Substitutions in a minibinder against a Neisseriaceae periplasmic protein

The target is a periplasmic protein from Neisseriaceae.

Target sequence: MPFRLFLGILCGLSMVAPVYAQGQPDTVGDFIQKKKVIVDTSKAELCFADDRQCHPVLIGVATPKGTFGLTLNSTDKPGYGGEVIGFKQEGDFLFALHRVWNQIPSERRNERIASPSVSDRIMTNGCINVSDAVYEKLRHYFVLEVI

Starting binder sequence: NLTEEEVLELIEDIIDEIVEIYENEDVDDRRTRRRIRRRAEYAFRLLQQFEELFQNLELVHKVANFILLAANDVDVSEYVIEDDDDSDGFEVIQ

Here is the predicted structure of the unmutated complex.
């Protein structure tokens, strides 16, 4: 069925159907880069590749490095604001980006994420904590690279 | 003038093609893998081009993951794309 619609594109000069234009080749790397975020563990910092805006984050020594796809995962567990962005499953455990998790007040995560000191921001069990504003933007990105 | 449903249907057709290739062709063949990658990359571009139409972001991310895995030569024939928004069978690491 999809290949039959190809003729409709030619006949009507379907300007609304550029969707799988033939000859769209080696630019896919460019598309992925537009929807990629980069977490630099040496800086405890997350940067959006498309606008190059960078933000402090909380990470841990166990934060996995690599390139990952992102999933939106609903949860009713306390402290996450109803959703996390999963990036790596290990057994029954999920590494995710999520809003700052404050269920242990003595960890002072809100103060730590605001710290200019990188060492203050390396304190999680491996997930990546982000500000609420960063989280809302992250929901529209598809690829995470942790370096 | 395309709707979210119409765009997802186009992407679904590409996904069905990719699954068909994994089920019926020799995916160790270099030309076959290149064809899978190009179809997956094209579907990903559709996601980006029509980004502002999508309201069901949870589903869009599941679709994007399938496409990303296929673009990196990972066998996706058993990958399941579901509309279940409340599935949370994992322990989230803080």
């Amino acid at each position: 069925m999809p290949f039959r619609l190809f003729l409709g594109i030619l006949c009507g000069l379907s300007m609304v159907a550029p969707v799988y234009a033939q000859g769209q080749p080696d630019t896919v790397g460019d598309f992925i880069q537009k929807k990629k975020v980069i977490v630099d563990t040496s800086k405890a910092e997350l940067c959006f590749a498309d606008d190059r805006q960078c933000h402090p984050v909380l990470i841990g020594v166990a934060t996995p490095k690599g390139t990952f796809g992102l999933t939106l995962n609903s949860t009713d567990k306390p402290g996450y604001g109803g959703e996390v962005i999963g990036f790596k499953q290990e057994g029954d455990f999920l590494f995710a980006l999520h809003r700052v998790w404050n269920q242990i007040p003595s960890e002072r995560r809100n103060e730590r994420i605001a710290s200019p000191s990188v060492s203050d921001r390396i304190m999680t069990n491996g997930c990546i904590n982000v500000s609420d504003a960063v989280y809302e933007k992250l929901r529209h990105y598809f690829v995470l690279e942790v370096i | 003038n395309l709707t979210e449903e119409e765009v997802l249907e186009l992407i679904e057709d590409i996904i069905d093609e990719i699954v068909e290739i994994y089920e019926n062709e020799d995916v160790d063949d270099r030309r076959t893998r290149r064809r899978i990658r190009r179809r997956a990359e094209y579907a990903f571009r559709l996601l980006q081009q029509f980004e502002e139409l999508f309201q069901n972001l949870e589903l869009v991310h599941k679709v994007a993951n399938f496409i990303l895995l296929a673009a990196n030569d990972v066998d996706v024939s058993e990958y399941v794309i579901e509309d279940d928004d409340d599935s949370d069978g994992f322990e989230v690491i803080q």

All structures and outcomes here are computed predictions, and none has been checked by experiment.

What does V92I do in the binder's C-terminal loop, where Val92 rests against the target's Tyr80 and Val84? Predicted affinity is essentially unchanged, so the starting sequence remains the working design. In a shifted pose, isoleucine keeps those neighbours and also reaches the target's Thr75 and Lys77. The site seems to have room for an extra methyl group without rewarding it.

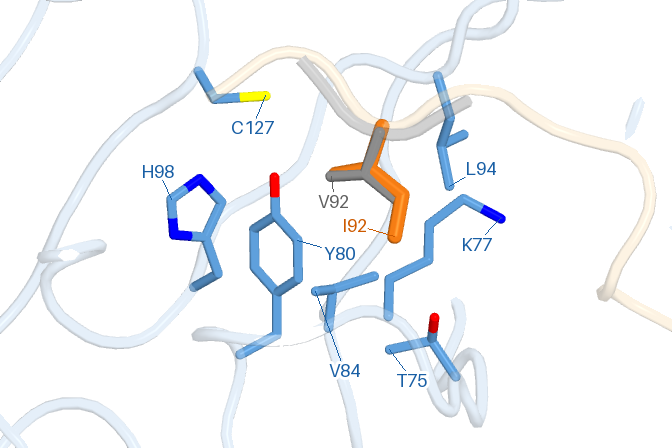
V92I near target Thr75, Lys77, Tyr80 and Val84, with the old side chain in gray, the new one in orange and target residues in blue. Each close-up shows one of several predicted models, with close polar atoms joined by dashes; a bond that most other predictions lack is treated as absent in the text.

In the same loop, Phe90 lies against the target's Gln89 and Leu94, so what follows from F90L? Predicted affinity increases, and Leu90 enters the working design. Leucine retains those contacts and adds the target's Asp92, while a shift in pose moves binder Phe44 from target Phe142 to Val28. A smaller, branched side chain may fit here more easily than a rigid ring.

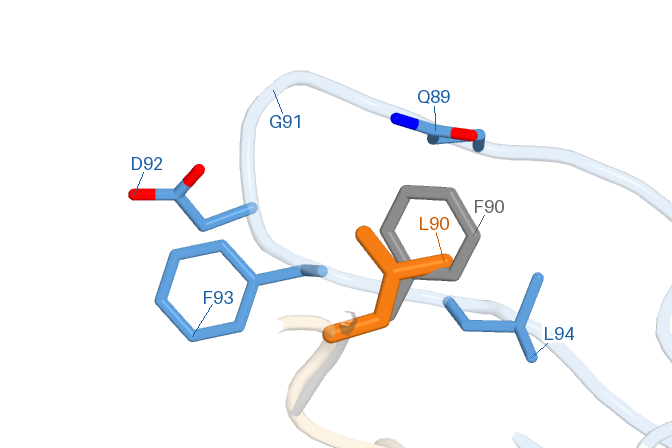
F90L beside target Gln89, Asp92 and Leu94.

How does V60L fare in the binder's fourth helix, where Val60 touches the target's Phe142? It decreases predicted affinity, and valine stays. Leucine meets the same ring and finds no new partner. The contacts do not explain the loss, though the longer side chain may be awkward in a close fit.

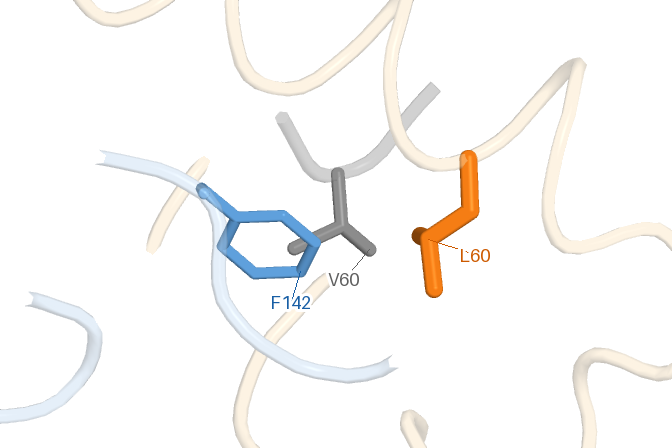
V60L next to target Phe142.

Binder His61 sits among the target's Leu70, Leu72 and Phe142 and hydrogen-bonds to the target backbone at Arg139 and Tyr141. What happens with H61K? Predicted affinity decreases sharply, and the substitution is dropped. The variant cannot be placed reliably on the target. A flexible, charged lysine probably cannot reproduce the packing and directional hydrogen bonding of the histidine ring.

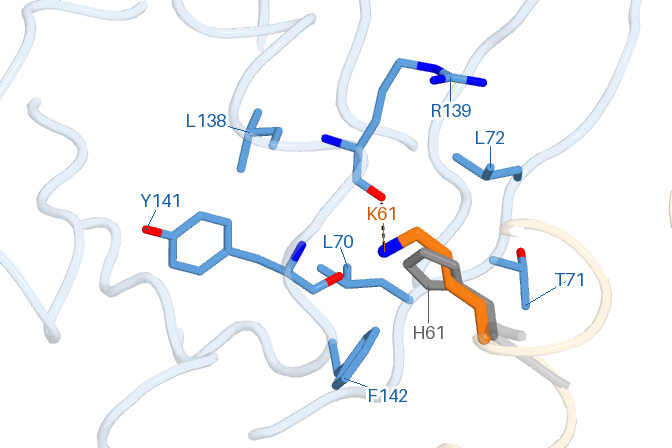
H61K with target Leu70, Leu72, Arg139, Tyr141 and Phe142.

And what of H61N, which replaces the same histidine with a small amide? Again the decrease in predicted affinity is large, so His61 stays. No dependable binding pose emerges. Asparagine can donate and accept hydrogen bonds, which suggests that polarity alone is insufficient and that the ring's reach and packing surface also matter.

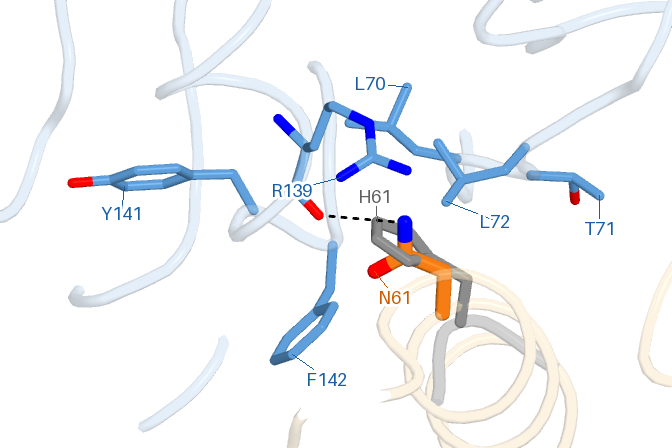
H61N with target Leu70, Leu72, Arg139, Tyr141 and Phe142.

One helical turn away, binder Leu57 leans on the target's Arg139 and His140, so how does L57Q compare? This trial brings a steep decrease in predicted affinity, and leucine is retained. The variant's position is too uncertain to assign contacts. Arginine and histidine offer nonpolar surfaces despite their polar groups, and leucine likely covers these better than glutamine does.

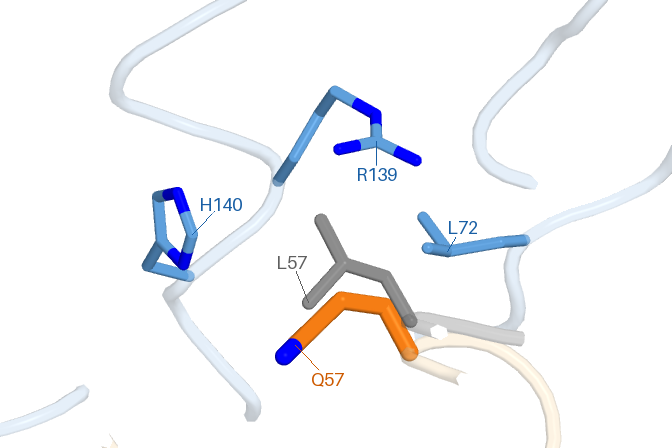
L57Q with target Leu72, Arg139 and His140.

What comes of E58R, a charge reversal where binder Glu58 touches the target's Leu72? Predicted affinity increases, and Arg58 joins Leu90 in the working design. Arginine still contacts Leu72 and adds a hydrogen bond to the target's Ser74, a plausible benefit of its longer reach. The pose also shifts, returning binder Phe44 to target Phe142, so the gain may be spread beyond the new bond.

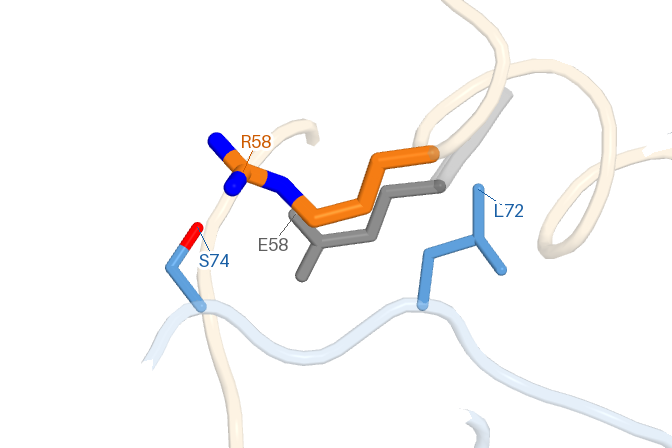
E58R beside target Leu72 and Ser74.

Binder Asp86, in the C-terminal loop, touches the target's Ser14 and hydrogen-bonds to its Asn73. What is the effect of D86W? Predicted affinity decreases greatly, and aspartate stays. Tryptophan lies against the target's Thr71, Asn73 and Leu94, but the hydrogen bond disappears and the binder shifts, giving up several helical contacts. Making room for the bulky ring may cost more than its packing returns.

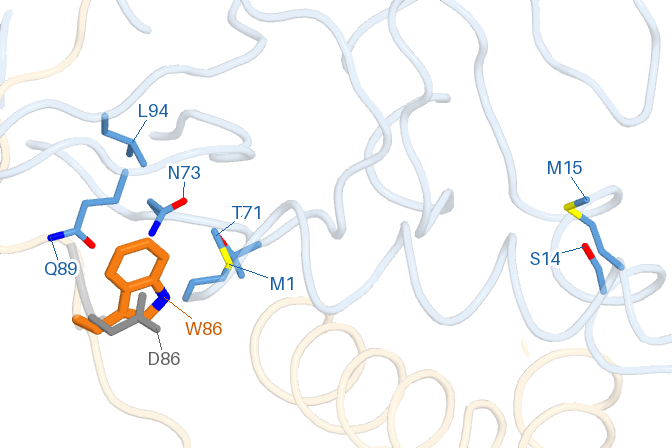
D86W among target Ser14, Thr71, Asn73 and Leu94.

What does Q48K do in the binder's second helix, where Gln48 now rests on the target's Lys35? The result is a decrease in predicted affinity, so the working design keeps glutamine. Lysine forms a salt bridge with the target's Asp26 and touches its Phe31, but comes close to its positively charged Lys34. In the shifted pose, binder Phe44 loses target Ile32 and Phe142. Repulsion and lost hydrophobic packing probably outweigh the salt bridge.

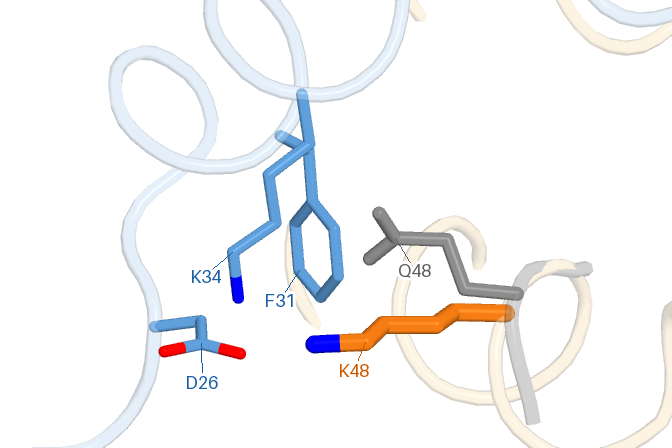
Q48K near target Asp26, Phe31 and Lys34, with the old binder laid onto the new pose.

In the binder's third helix, Glu51 makes a salt bridge with the target's Lys35, so where does E51T lead? Predicted affinity decreases, and Glu51 is kept. Threonine touches the target's His140 instead. Being short and neutral, it cannot supply the charge pairing, which likely matters in this pose.

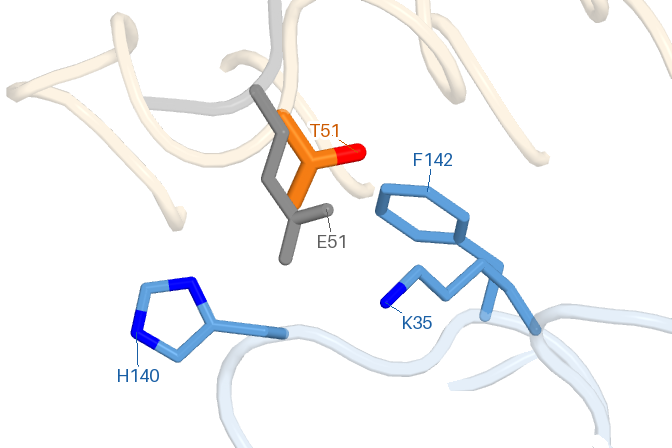
E51T with target Lys35, His140 and Phe142.

Does E82D make a difference, given that binder loop residue Glu82 only grazes the target's Ser14? Predicted affinity holds about level, and the substitution is not carried forward. Aspartate has no lasting contact with the target. The charge is conserved, and the fleeting contact probably contributes little.

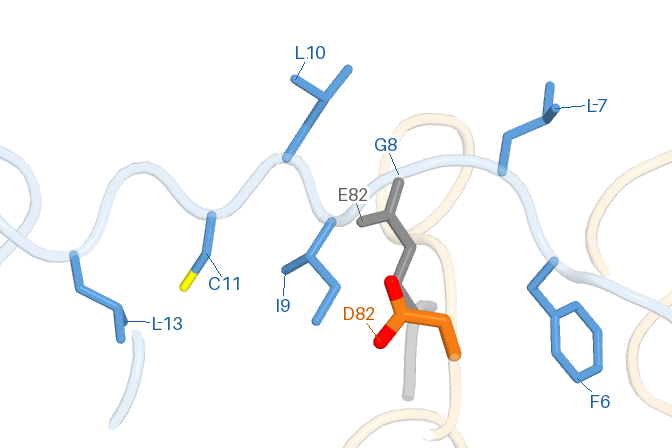
E82D with the target's N-terminal stretch, including Phe6, Leu7, Leu10 and Leu13.

With Arg58 now present, what happens when L90F restores phenylalanine where binder Leu90 meets the target's Gln89, Asp92 and Leu94? The reversal decreases predicted affinity, so leucine remains. Phenylalanine keeps Gln89 and Leu94 but misses Asp92, and binder His61 loses its hydrogen bond to the backbone of target Arg139. Both directions of the swap thus suggest that leucine is the better fit.

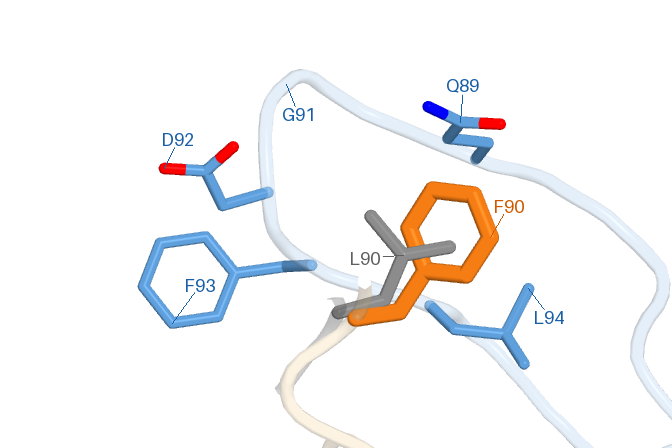
L90F beside target Gln89, Asp92 and Leu94.

How does H61W fare, putting a larger ring where binder His61 contacts the target's Leu70, Leu72 and Phe142 and bonds to its backbone? Predicted affinity decreases severely, and histidine stays. The model finds no trustworthy placement for this variant. Together with lysine and asparagine, tryptophan points to a site that needs histidine's particular size and arrangement of nitrogens.

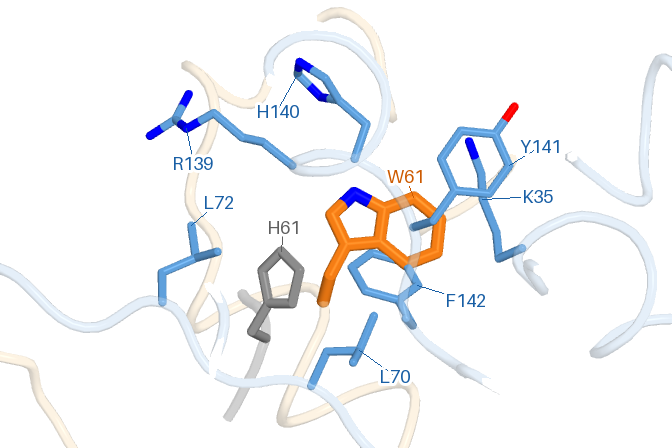
H61W near target Leu70, Leu72, Arg139 and Phe142, with the variant laid onto the earlier design's pose.

What about E20M in the binder's first helix, where Glu20 has no persistent contact with the target? There is a decrease in predicted affinity, and glutamate is retained. Methionine makes no stable contact either. Elsewhere, binder Leu69 and Asn72 lose the target's Pro18 and Gln24, respectively, but nothing at the substituted position explains the outcome.

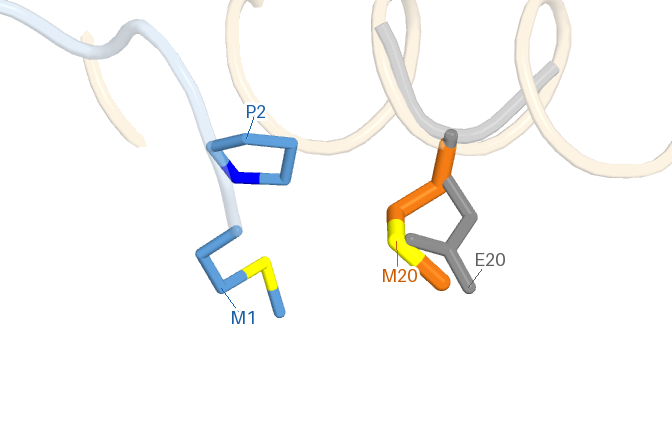
E20M with target Met1 and Pro2.

Binder Asp75, in the loop after the fourth helix, also lacks a steady partner on the target. What does D75E do? Predicted affinity increases greatly, and Glu75 joins Arg58 and Leu90 in the working design. In a shifted pose, its backbone hydrogen-bonds to the backbone of the target's Thr67 and Gly69, and it packs against target Phe68 and forms a salt bridge with target Lys88. The extra methylene may let the carboxylate reach the lysine and settle the loop along the target strand. The gain comes even though binder Glu51 loses its salt bridge to target Lys35.

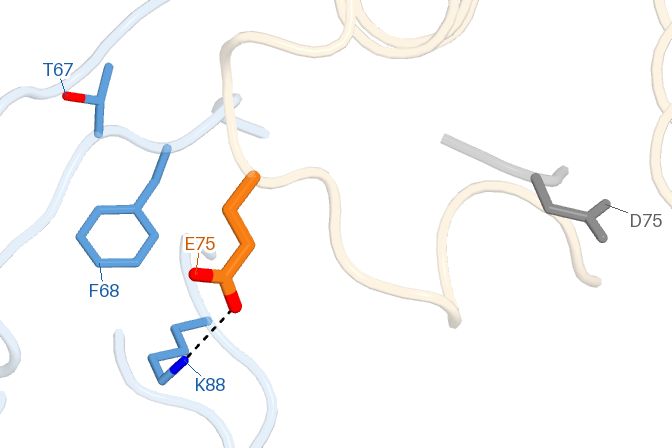
D75E near target Thr67, Phe68 and Lys88, with the old binder laid onto the new pose.

Back in the fourth helix, binder Leu68 nestles against the target's Ile32 and Val143, so what results from L68Y? A large decrease in predicted affinity follows, and leucine stays. Tyrosine leaves those partners for the target's Thr67, Phe68 and Gly69, hydrogen-bonding to the Thr67 backbone, while binder Val74 loses its hold on that strand. The ring probably both vacates a hydrophobic patch and crowds the neighbouring binder loop.

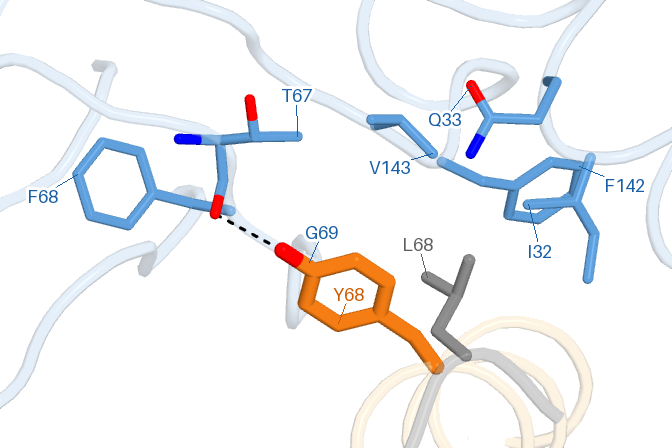
L68Y among target Ile32, Thr67, Phe68, Gly69 and Val143.

What is the effect of I67V, which trims binder Ile67 where it touches the target's Ile32? Predicted affinity is about the same, and the working design keeps isoleucine. Valine still reaches Ile32, so the missing methyl group appears dispensable. New contacts elsewhere, including a salt bridge from binder Glu91 to target Lys77, bring no clear benefit.

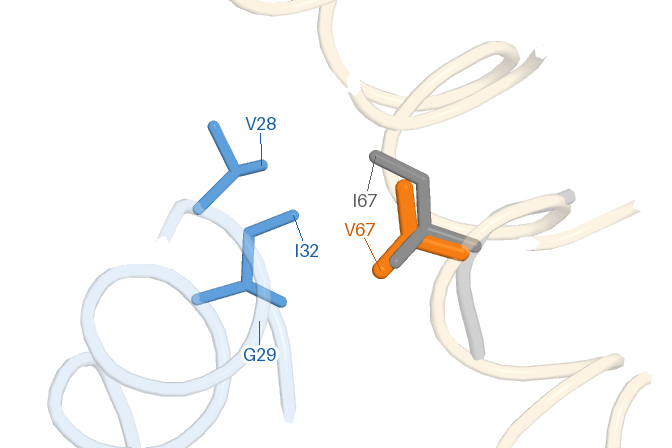
I67V near target Val28, Gly29 and Ile32.

The best design of the series carries E58R, D75E and F90L. Its predicted affinity is far higher than that of the start, and its interface is modelled with confidence.

Final binder sequence: NLTEEEVLELIEDIIDEIVEIYENEDVDDRRTRRRIRRRAEYAFRLLQQFEELFQNLRLVHKVANFILLAANDVEVSEYVIEDDDDSDGLEVIQ

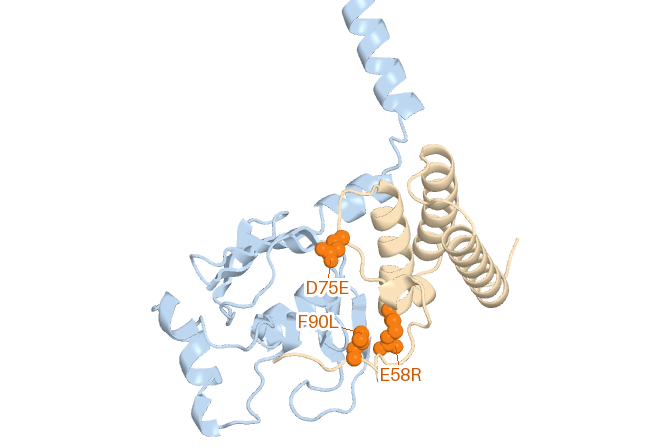
The whole final complex, with the target in pale blue, the binder in pale orange and the side chains changed by E58R, D75E and F90L as orange spheres.

What, then, does this target want from a binder? The predictions favor a closely fitted fourth helix built around His61, which combines packing with hydrogen bonds to the target backbone. Beside it, they favor leucine at 57 against the target's Arg139 and His140, arginine at 58 to reach its Ser74, compact valine at 60 on its Phe142, and leucine at 68 on its Ile32 and Val143. Binder Phe44, never varied here, extends this hydrophobic face from the second helix.

In the binder's long loop, the predictions favor glutamate at 75, paired with the target's Lys88 and the backbone of its Thr67 and Gly69, and leucine over phenylalanine at 90. Binder Glu91 and Ile93 add further backbone pairing, while binder positions 67 and 92 accept either valine or isoleucine.

The predictions argue against replacing binder His61, making position 57 polar, enlarging the side chains at 60, 68 or 86, and putting lysine at 48 near the target's Lys34. They also disfavor threonine at 51 and methionine at 20, at least before Glu75 is present. A new contact is not enough to raise predicted affinity, especially when making it disturbs packing already in place.